Client: What kind of surface does this nanobody cover on its target, the bacterial oxalate-binding protein?

The target sequence is MKEGTGMVVRSSEITPERISNMRGGKGEVEMAHLLSKEAMHNKARLFARMKLPPGSSVGLHKHEGEFEIYYILLGEGVFHDNGKDVPIKAGDVCFTDSGESHSIENTGNTDLEFLAVIILL

The starting nanobody is QVQLQESGGGLVQAGGSLRLSCAGSGRTDIIDAMAWFRQAPGKEREFVSSILLKKGSTVYRDSVKGRFTIARDNAANAVYLQMNSLKPEDTAVYYCAAVSDDTYKTYWGQGTQVTVSS

In silico complex, binder last:
């Protein structure tokens, strides 16, 4: 991602990357980094827009010394929250604290899109 | 750029034990977590266990908790899966995986067969 020169990062300057089997998940997902870790003063290590096509997922993983927030923008799916599968839809917020595990899967038939933020403790 | 090699699979009777090993080579400096997955014939690959390399924190699939133990050797860039009280339903190809917070890619090994007979 090209660093911005002002207060606005233009959408045309944001280049998504495709990631196969992210965290051991299914299929190929898109990750678009919205700001670098450096721009966030090393207080967050991820601020990205995620796009999961139908049937794809971000696999189960654990966070330590950090927490993660998903804010669901479009679509629907299932969020795996420490052993429980919870349906999620646009407008929902998923929170995974330090010491917890999660995964997310697009169980719908349209793209699932969300913002992902990882804040360092 | 990360290469993984599994070993330790084989045939064992129900109730027996096996210890799987996975050694990493190449760009091992970018690996943040290692994990075991398994795939039985006709089924999707499923998560078994993982370990965060720095902190040592672990996650287990519910069906293996108390029977399987993941452990790390950071100096060797390796992880192990001790599998006790094996059941026929544990029969699968077991895959080692490494995950990077730099690339977000999952790097896979070639797999090692575990067969549990009754």
């Amino acid at each position: 991602m090209k660093e911005g020169t002002g207060m606005v990062v233009r959408s045309s300057e944001i280049t998504p990357e495709r990631i196969s089997n992210m965290r051991g998940g299914k299929g190929e997902v898109e990750m678009a980094h919205l700001l670098s870790k450096e721009a966030m003063h090393n207080k967050a290590r991820l601020f990205a827009r995620m796009k999961l096509p139908p049937g794809s997922s971000v696999g189960l993983h654990k966070h330590e010394g950090e927490f993660e927030i998903y804010y669901i923008l479009l679509g629907e799916g299932v969020f795996h929250d420490n052993g429980k599968d919870v349906p999620i839809k646009a407008g929902d917020v998923c929170f995974t604290d330090s010491g917890e595990s999660h995964s997310i899967e697009n169980t719908g038939n349209t793209d699932l899109e969300f913002l992902a933020v990882i804040i360092l403790l | 750029q990360v290469q993984l090699q599994e070993s330790g699979g084989g045939l064992v009777q129900a109730g027996g034990s096996l210890r799987l090993s996975c050694a990493g080579s190449g760009r091992t400096d970018i690996i943040d977590a290692m994990a075991w997955f398994r795939q039985a014939p006709g089924k999707e690959r499923e998560f078994v266990s993982s370990i965060l390399l720095k902190k040592g924190s672990t996650v287990y699939r519910d069906s293996v908790k108390g029977r399987f133990t993941i452990a790390r050797d950071n100096a060797a860039n390796a992880v192990y899966l001790q599998m006790n009280s094996l059941k026929p339903e544990d029969t699968a190809v077991y895959y080692c995986a490494a995950v990077s917070d730099d690339t977000y890619k999952t790097y896979w090994g070639q797999g090692t067969q575990v067969t549990v007979s009754s």

Consultant: It covers a patch of strands and loops with many charged side chains. The binder's CDR3 lies against the target loop from N21 to G24 and reaches the target's strand residues M31 and R45, while CDR2 sits over target L60, K62 and E64. Numbering is sequential along each chain, with no antibody scheme. All structures and outcomes here are computed predictions, not measurements.

Client: What does V99→I do in the binder?

Consultant: V99, in CDR3, rests against target R23. The variant ranks better and becomes the running best. Isoleucine meets the same arginine, and its extra carbon probably fills the space there more fully.

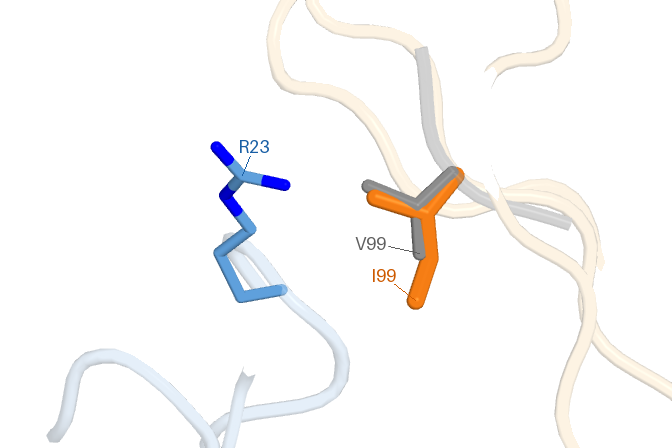
V99→I beside target R23, with the old side chain gray, the new one orange and target residues blue. These views use one predicted model apiece and draw its polar contacts as dashes; the description keeps to bonds found in a majority of the models.

Client: What about S57→G with Y104→E?

Consultant: S57, in CDR2, touches target K62 and E64 and hydrogen-bonds to the latter. Y104, in CDR3, lies on target M22 and M31 and hydrogen-bonds to R45. Computed binding goes down. Glycine bonds to E64 through its backbone, while glutamate keeps both methionine contacts and trades the R45 bond for a salt bridge to target R23. Losing the ring may outweigh that bridge, though either substitution could be responsible.

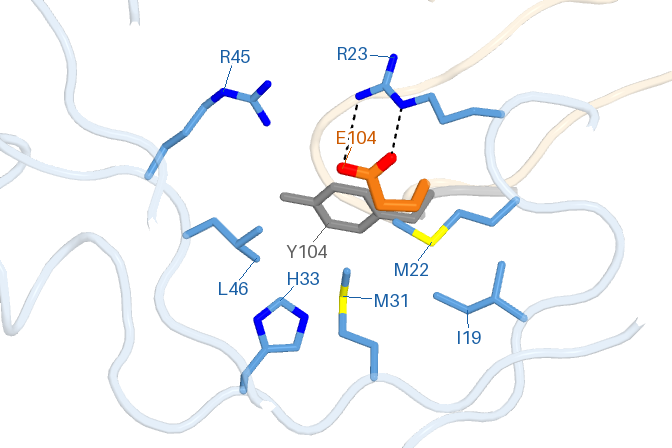
Y104→E among target M22, R23, M31 and R45.

Client: And S57→H with T58→M?

Consultant: S57 has its bond to target E64, and its neighbor T58 only grazes target K62. The pair is strongly disfavored by the calculation. No reliable binding arrangement emerges, so there are no new contacts to interpret.

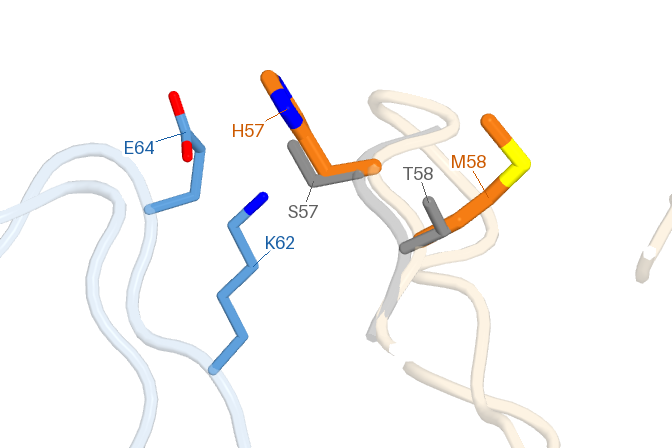
S57→H and T58→M near target K62 and E64.

Client: How does T106→W fare?

Consultant: T106, in CDR3, hydrogen-bonds to the target backbone at N21, R23 and G24. This variant ranks far worse and cannot be placed with confidence. Tryptophan is probably too large to reproduce the bonds that a small polar residue makes close against the loop.

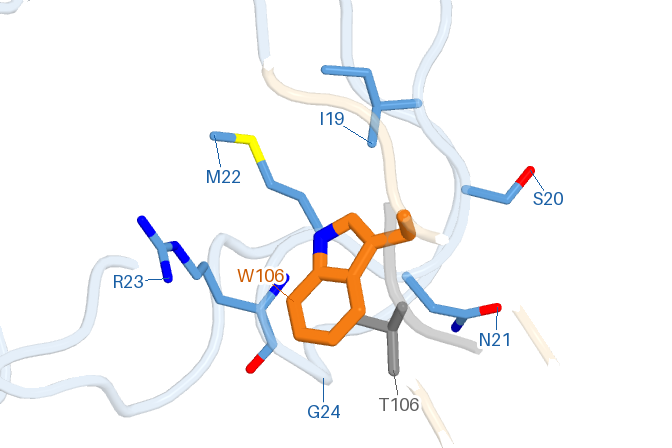
T106→W beside the target stretch from I19 to G24.

Client: Suppose the binder takes S57→R and T58→Y.

Consultant: These replace the serine bonded to target E64 and the threonine at the edge of target K62. Predicted binding is greatly reduced, and the binder's position is uncertain. Arginine might seem a natural partner for E64, but two large side chains may not fit here.

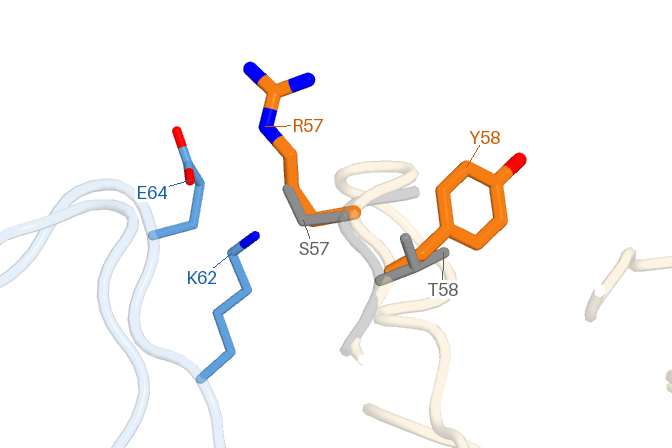
S57→R and T58→Y with target K62 and E64.

Client: What happens with L52→Y?

Consultant: L52, in CDR2, nestles against target K62 and E64. The variant is predicted to bind much more weakly. Tyrosine finds no lasting contact, and binder S57 stops packing against E64. The longer, rigid side chain seems to disturb its neighbor's fit along with its own.

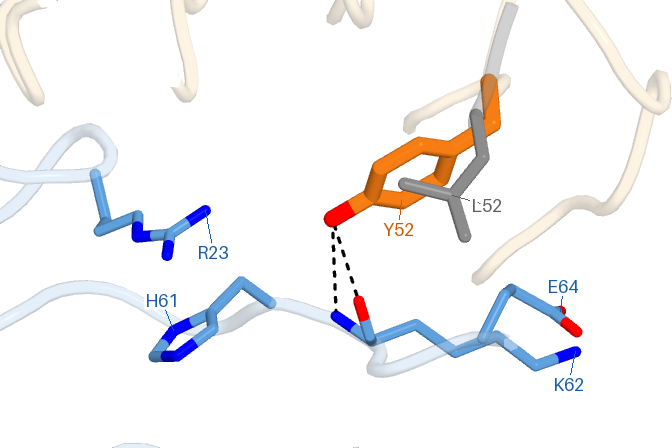
L52→Y with target R23, H61, K62 and E64.

Client: And Y104→R together with T106→Q?

Consultant: Y104 covers target M22 and M31, and T106 bonds to the target loop's backbone. Computed binding goes down sharply. The model settles on no dependable arrangement, perhaps because two CDR3 attachment points are altered at once.

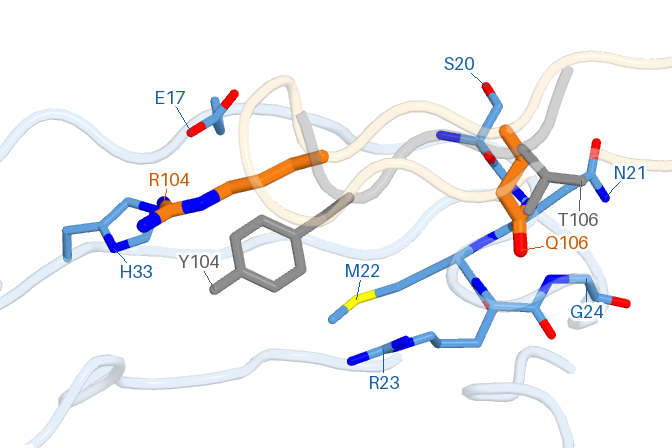
Y104→R and T106→Q, laid onto the earlier design's pose, near target E17, N21, M22, R23, G24 and H33.

Client: What does K55→Y do?

Consultant: K55, in CDR2, hardly reaches target E64. The substitution is favored by the calculation and joins I99 in the running best. Tyrosine lies against E64, which suggests that a broad ring offers more here than an opposite charge that scarcely makes contact.

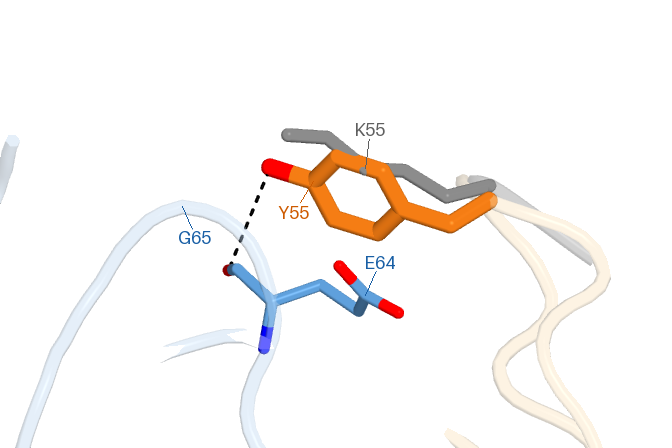
K55→Y next to target E64 and G65.

Client: How about L52→I with S57→R?

Consultant: Both original residues contact target K62 and E64. The variant ranks far worse, with no trustworthy placement. Both variants containing R57 behave this way, which casts suspicion on the arginine without isolating it.

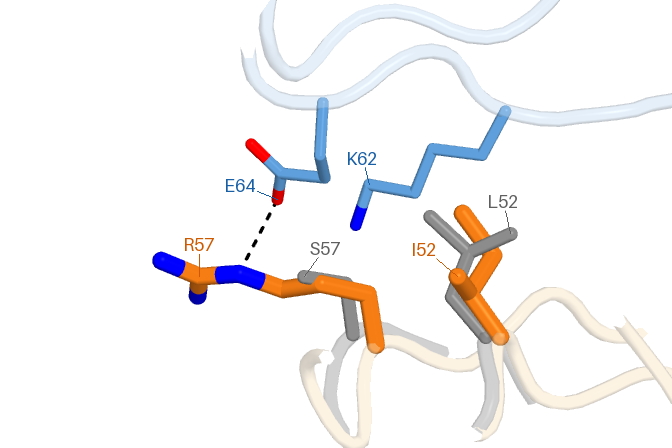
L52→I and S57→R facing target K62 and E64.

Client: And Y55→I with S57→D?

Consultant: Y55 leans on target E64, to which S57 hydrogen-bonds. Predicted binding is much reduced. Isoleucine still touches E64, and aspartate forms a salt bridge with target K62, but it also puts negative charge beside E64. Binder L52 loses its E64 contact, and binder T58 its backbone bond to K62. Repulsion plausibly contributes, as may the missing ring.

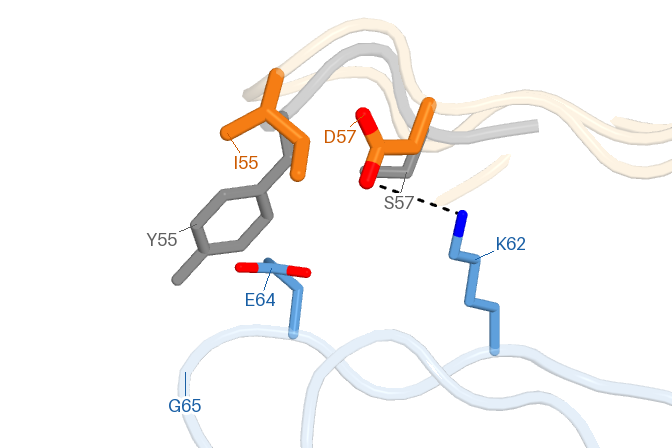
Y55→I and S57→D by target K62, E64 and G65.

Client: What comes of D101→N?

Consultant: D101, in CDR3, forms salt bridges with target R23 and R45. The variant is predicted to bind more weakly. Asparagine hydrogen-bonds to R23 and still touches R45, but both bridges vanish, and new contacts from binder Y104 do not compensate. Since the shape hardly changes, the negative charge is probably what matters.

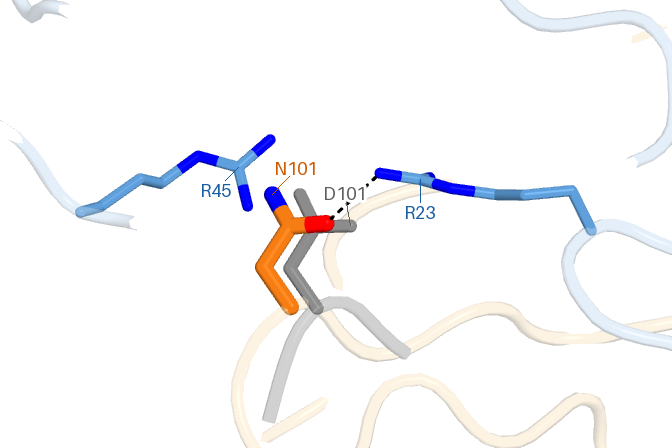
D101→N with target R23 and R45.

Client: What about Y55→W?

Consultant: The tyrosine sits against target E64. Predicted binding is essentially unchanged, so the running best keeps Y55. Tryptophan touches target G65 as well as E64, while binder V59 loses contact with target S101. Either ring appears to serve.

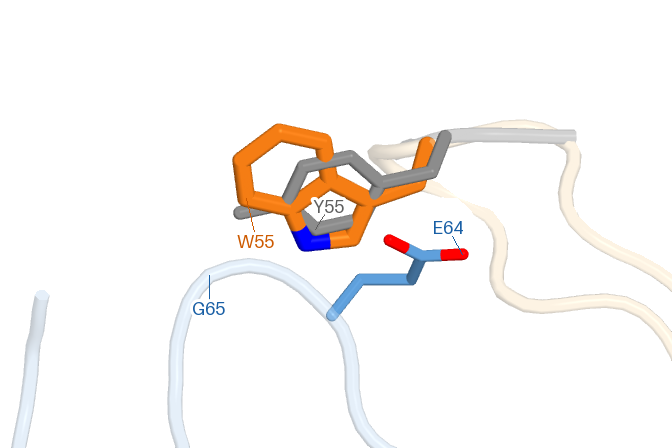
Y55→W alongside target E64 and G65.

Client: And Y104→H?

Consultant: Y104 spans target M22 and M31 and bonds to target R45. Histidine ranks worse. It contacts target I19, M31 and H33 but gives up M22 and the R45 bond, presumably because it lacks tyrosine's reach.

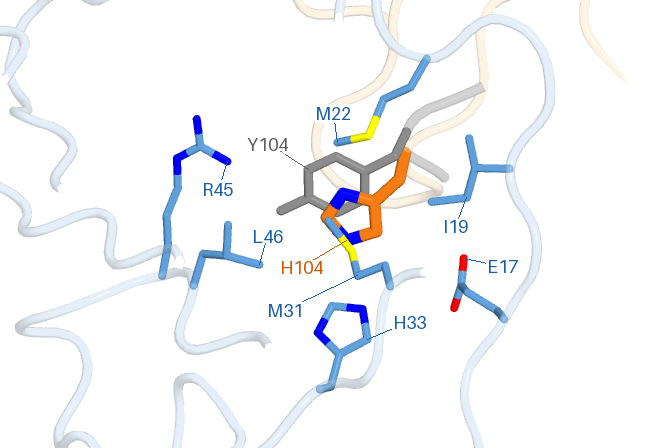
Y104→H among target I19, M22, M31, H33 and R45.

Client: How does T103→I turn out?

Consultant: T103, in CDR3, only brushes target I19. Computed binding goes down steeply. Isoleucine just skims target E17, and binder Y104 gains target H33, while binder T106 loses its bond to the target's G24 backbone. The direct contacts do not explain so large an effect; a shift in CDR3's shape might.

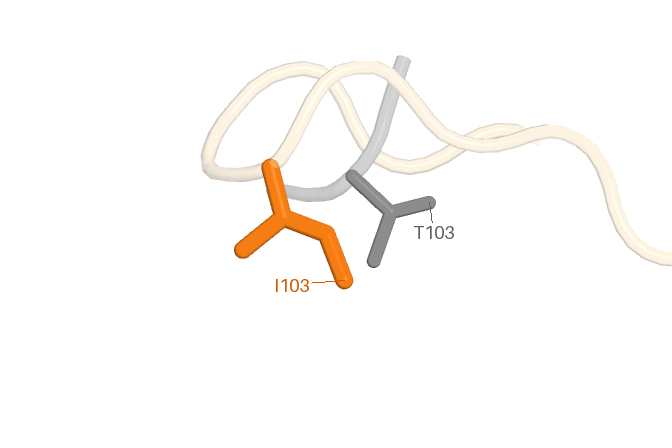
T103→I, with no target residue close enough to be drawn.

Client: What of L52→F with T58→S?

Consultant: L52 touches target K62 and E64, and in the running best T58 bonds to K62 through its backbone. The calculation strongly disfavors the pair. Phenylalanine keeps only E64, serine loses the backbone bond, and binder S57 no longer packs against E64. That echoes L52→Y and hints that rings fit poorly at 52, though T58→S may share the blame.

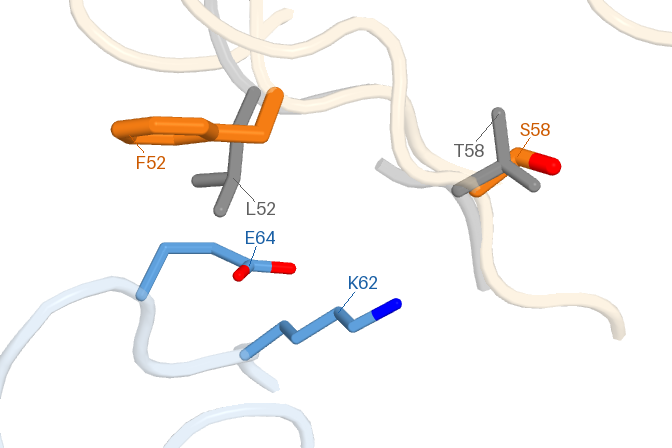
L52→F and T58→S near target K62 and E64.

Client: And A33→D with I99→F?

Consultant: A33, in CDR1, has no consistent target contact, and I99 lies against target R23. Predicted binding is improved, and both substitutions enter the running best. Aspartate adds a salt bridge to R23, phenylalanine rests against the same arginine, and binder Y104 picks up target H33. An opposite charge and a flat ring both suit arginine, but their contributions cannot be separated here.

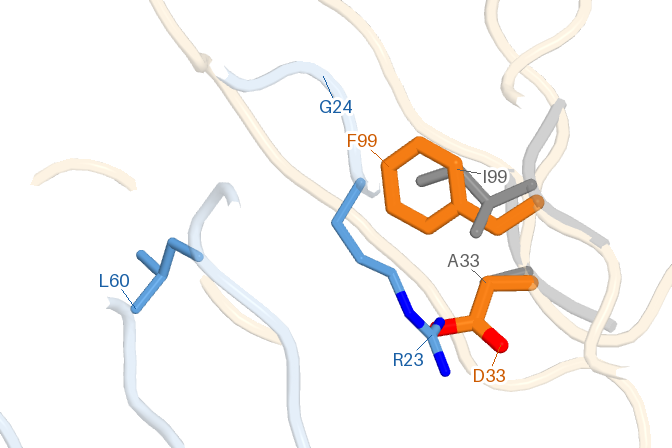
A33→D and I99→F with target R23, G24 and L60.

Client: What does Y104→R do alongside K105→Q?

Consultant: Y104 now covers target M22, M31 and H33 and bonds to R45, while K105 lightly touches target E17 and I19. The variant ranks far worse. Arginine bridges to E17 and bonds to H33 but leaves M22 and R45, and glutamine has no stable contact. Binder T106 also loses its bonds to target R23 and G24, so the new pairing seems to come at the expense of the hold on that loop.

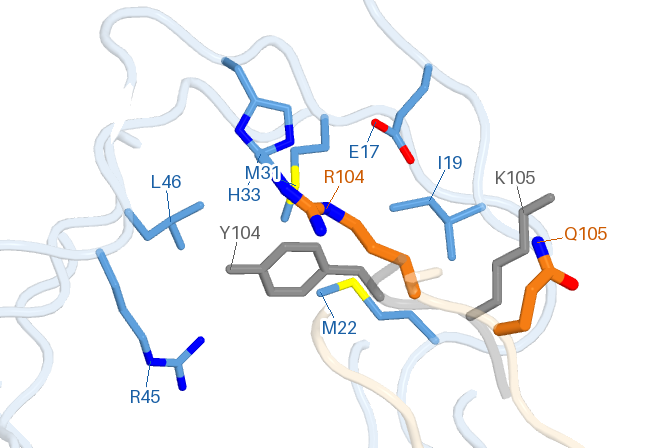
Y104→R and K105→Q near target E17, I19, M22, M31, H33 and R45.

Client: And T106→E?

Consultant: The threonine bonds to the backbone of target N21, R23 and G24. This variant is predicted to bind far more weakly. Glutamate retains only the R23 bond and touches target M22, which binder Y104 no longer contacts. It is probably too long, and its carboxylate cannot donate a hydrogen bond as a hydroxyl can.

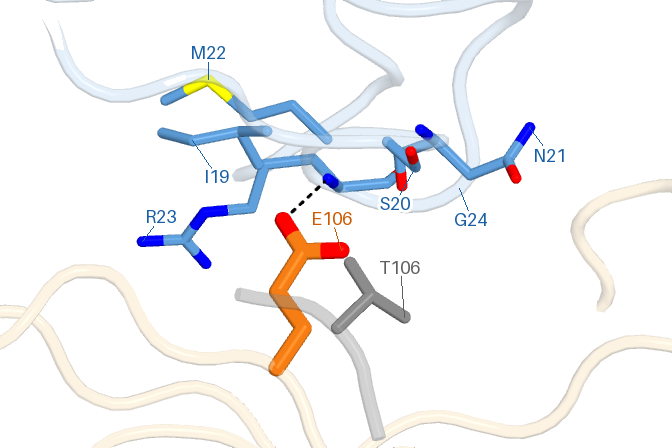
T106→E beside target N21, M22, R23 and G24.

Client: What happens with F99→Y?

Consultant: F99 rests on target R23. Computed binding goes down. Tyrosine keeps that contact, but binder Y104 loses target M22 and its bond to target R45. The added hydroxyl may nudge CDR3 out of position.

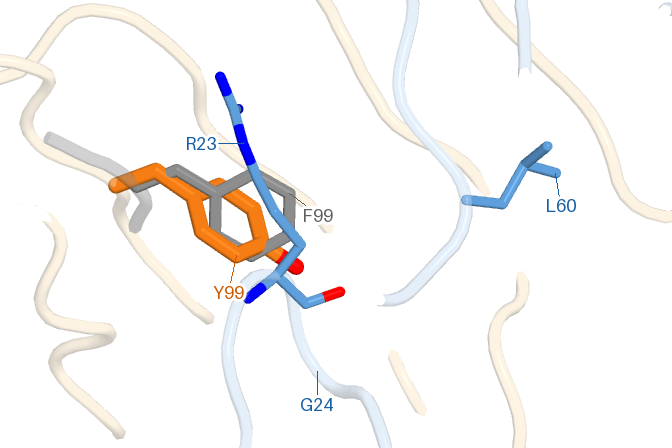
F99→Y with target R23, G24 and L60.

Client: Which design is best overall?

Consultant: The one carrying A33→D, K55→Y and V99→F, reached by way of I99. It ranks far better than the start, and its interface is predicted with confidence.

Its sequence is QVQLQESGGGLVQAGGSLRLSCAGSGRTDIIDDMAWFRQAPGKEREFVSSILLKYGSTVYRDSVKGRFTIARDNAANAVYLQMNSLKPEDTAVYYCAAFSDDTYKTYWGQGTQVTVSS

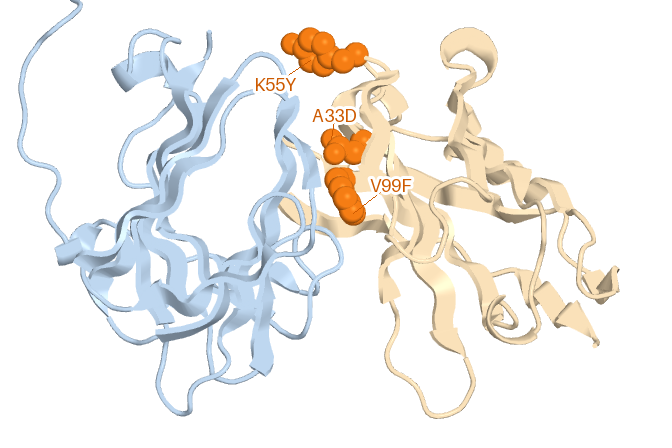
The whole final complex, with the target pale blue, the binder pale orange and side chains that differ from the start as orange spheres.

Client: So what does this target want from a binder?

Consultant: Around target R23 and R45, the predictions favor negative charge with nonpolar packing: aspartate at binder position 101, and aspartate at 33 together with phenylalanine at 99. They favor tyrosine at 104, which covers the target's methionines while reaching R45, and a small threonine at 106 for the loop backbone.

Over target K62 and E64, they favor leucine at binder position 52, an aromatic ring at 55, and keeping S57 and T58, although neither of those is ever changed alone. Binder F37 and W108 against target G24, binder F47 and V59 against target L60, and binder E44 paired with target K26 complete the modeled interface, but their preferences are untested.

The predictions argue against rings at binder position 52, bulky or acidic residues at 57, long side chains at 106, a neutral 101, tyrosine at 99, isoleucine at 103, and histidine or charged residues at 104. Some of that evidence comes only from paired substitutions. In these variants, a new salt bridge accompanies better predicted binding only when the existing hydrogen bonds survive.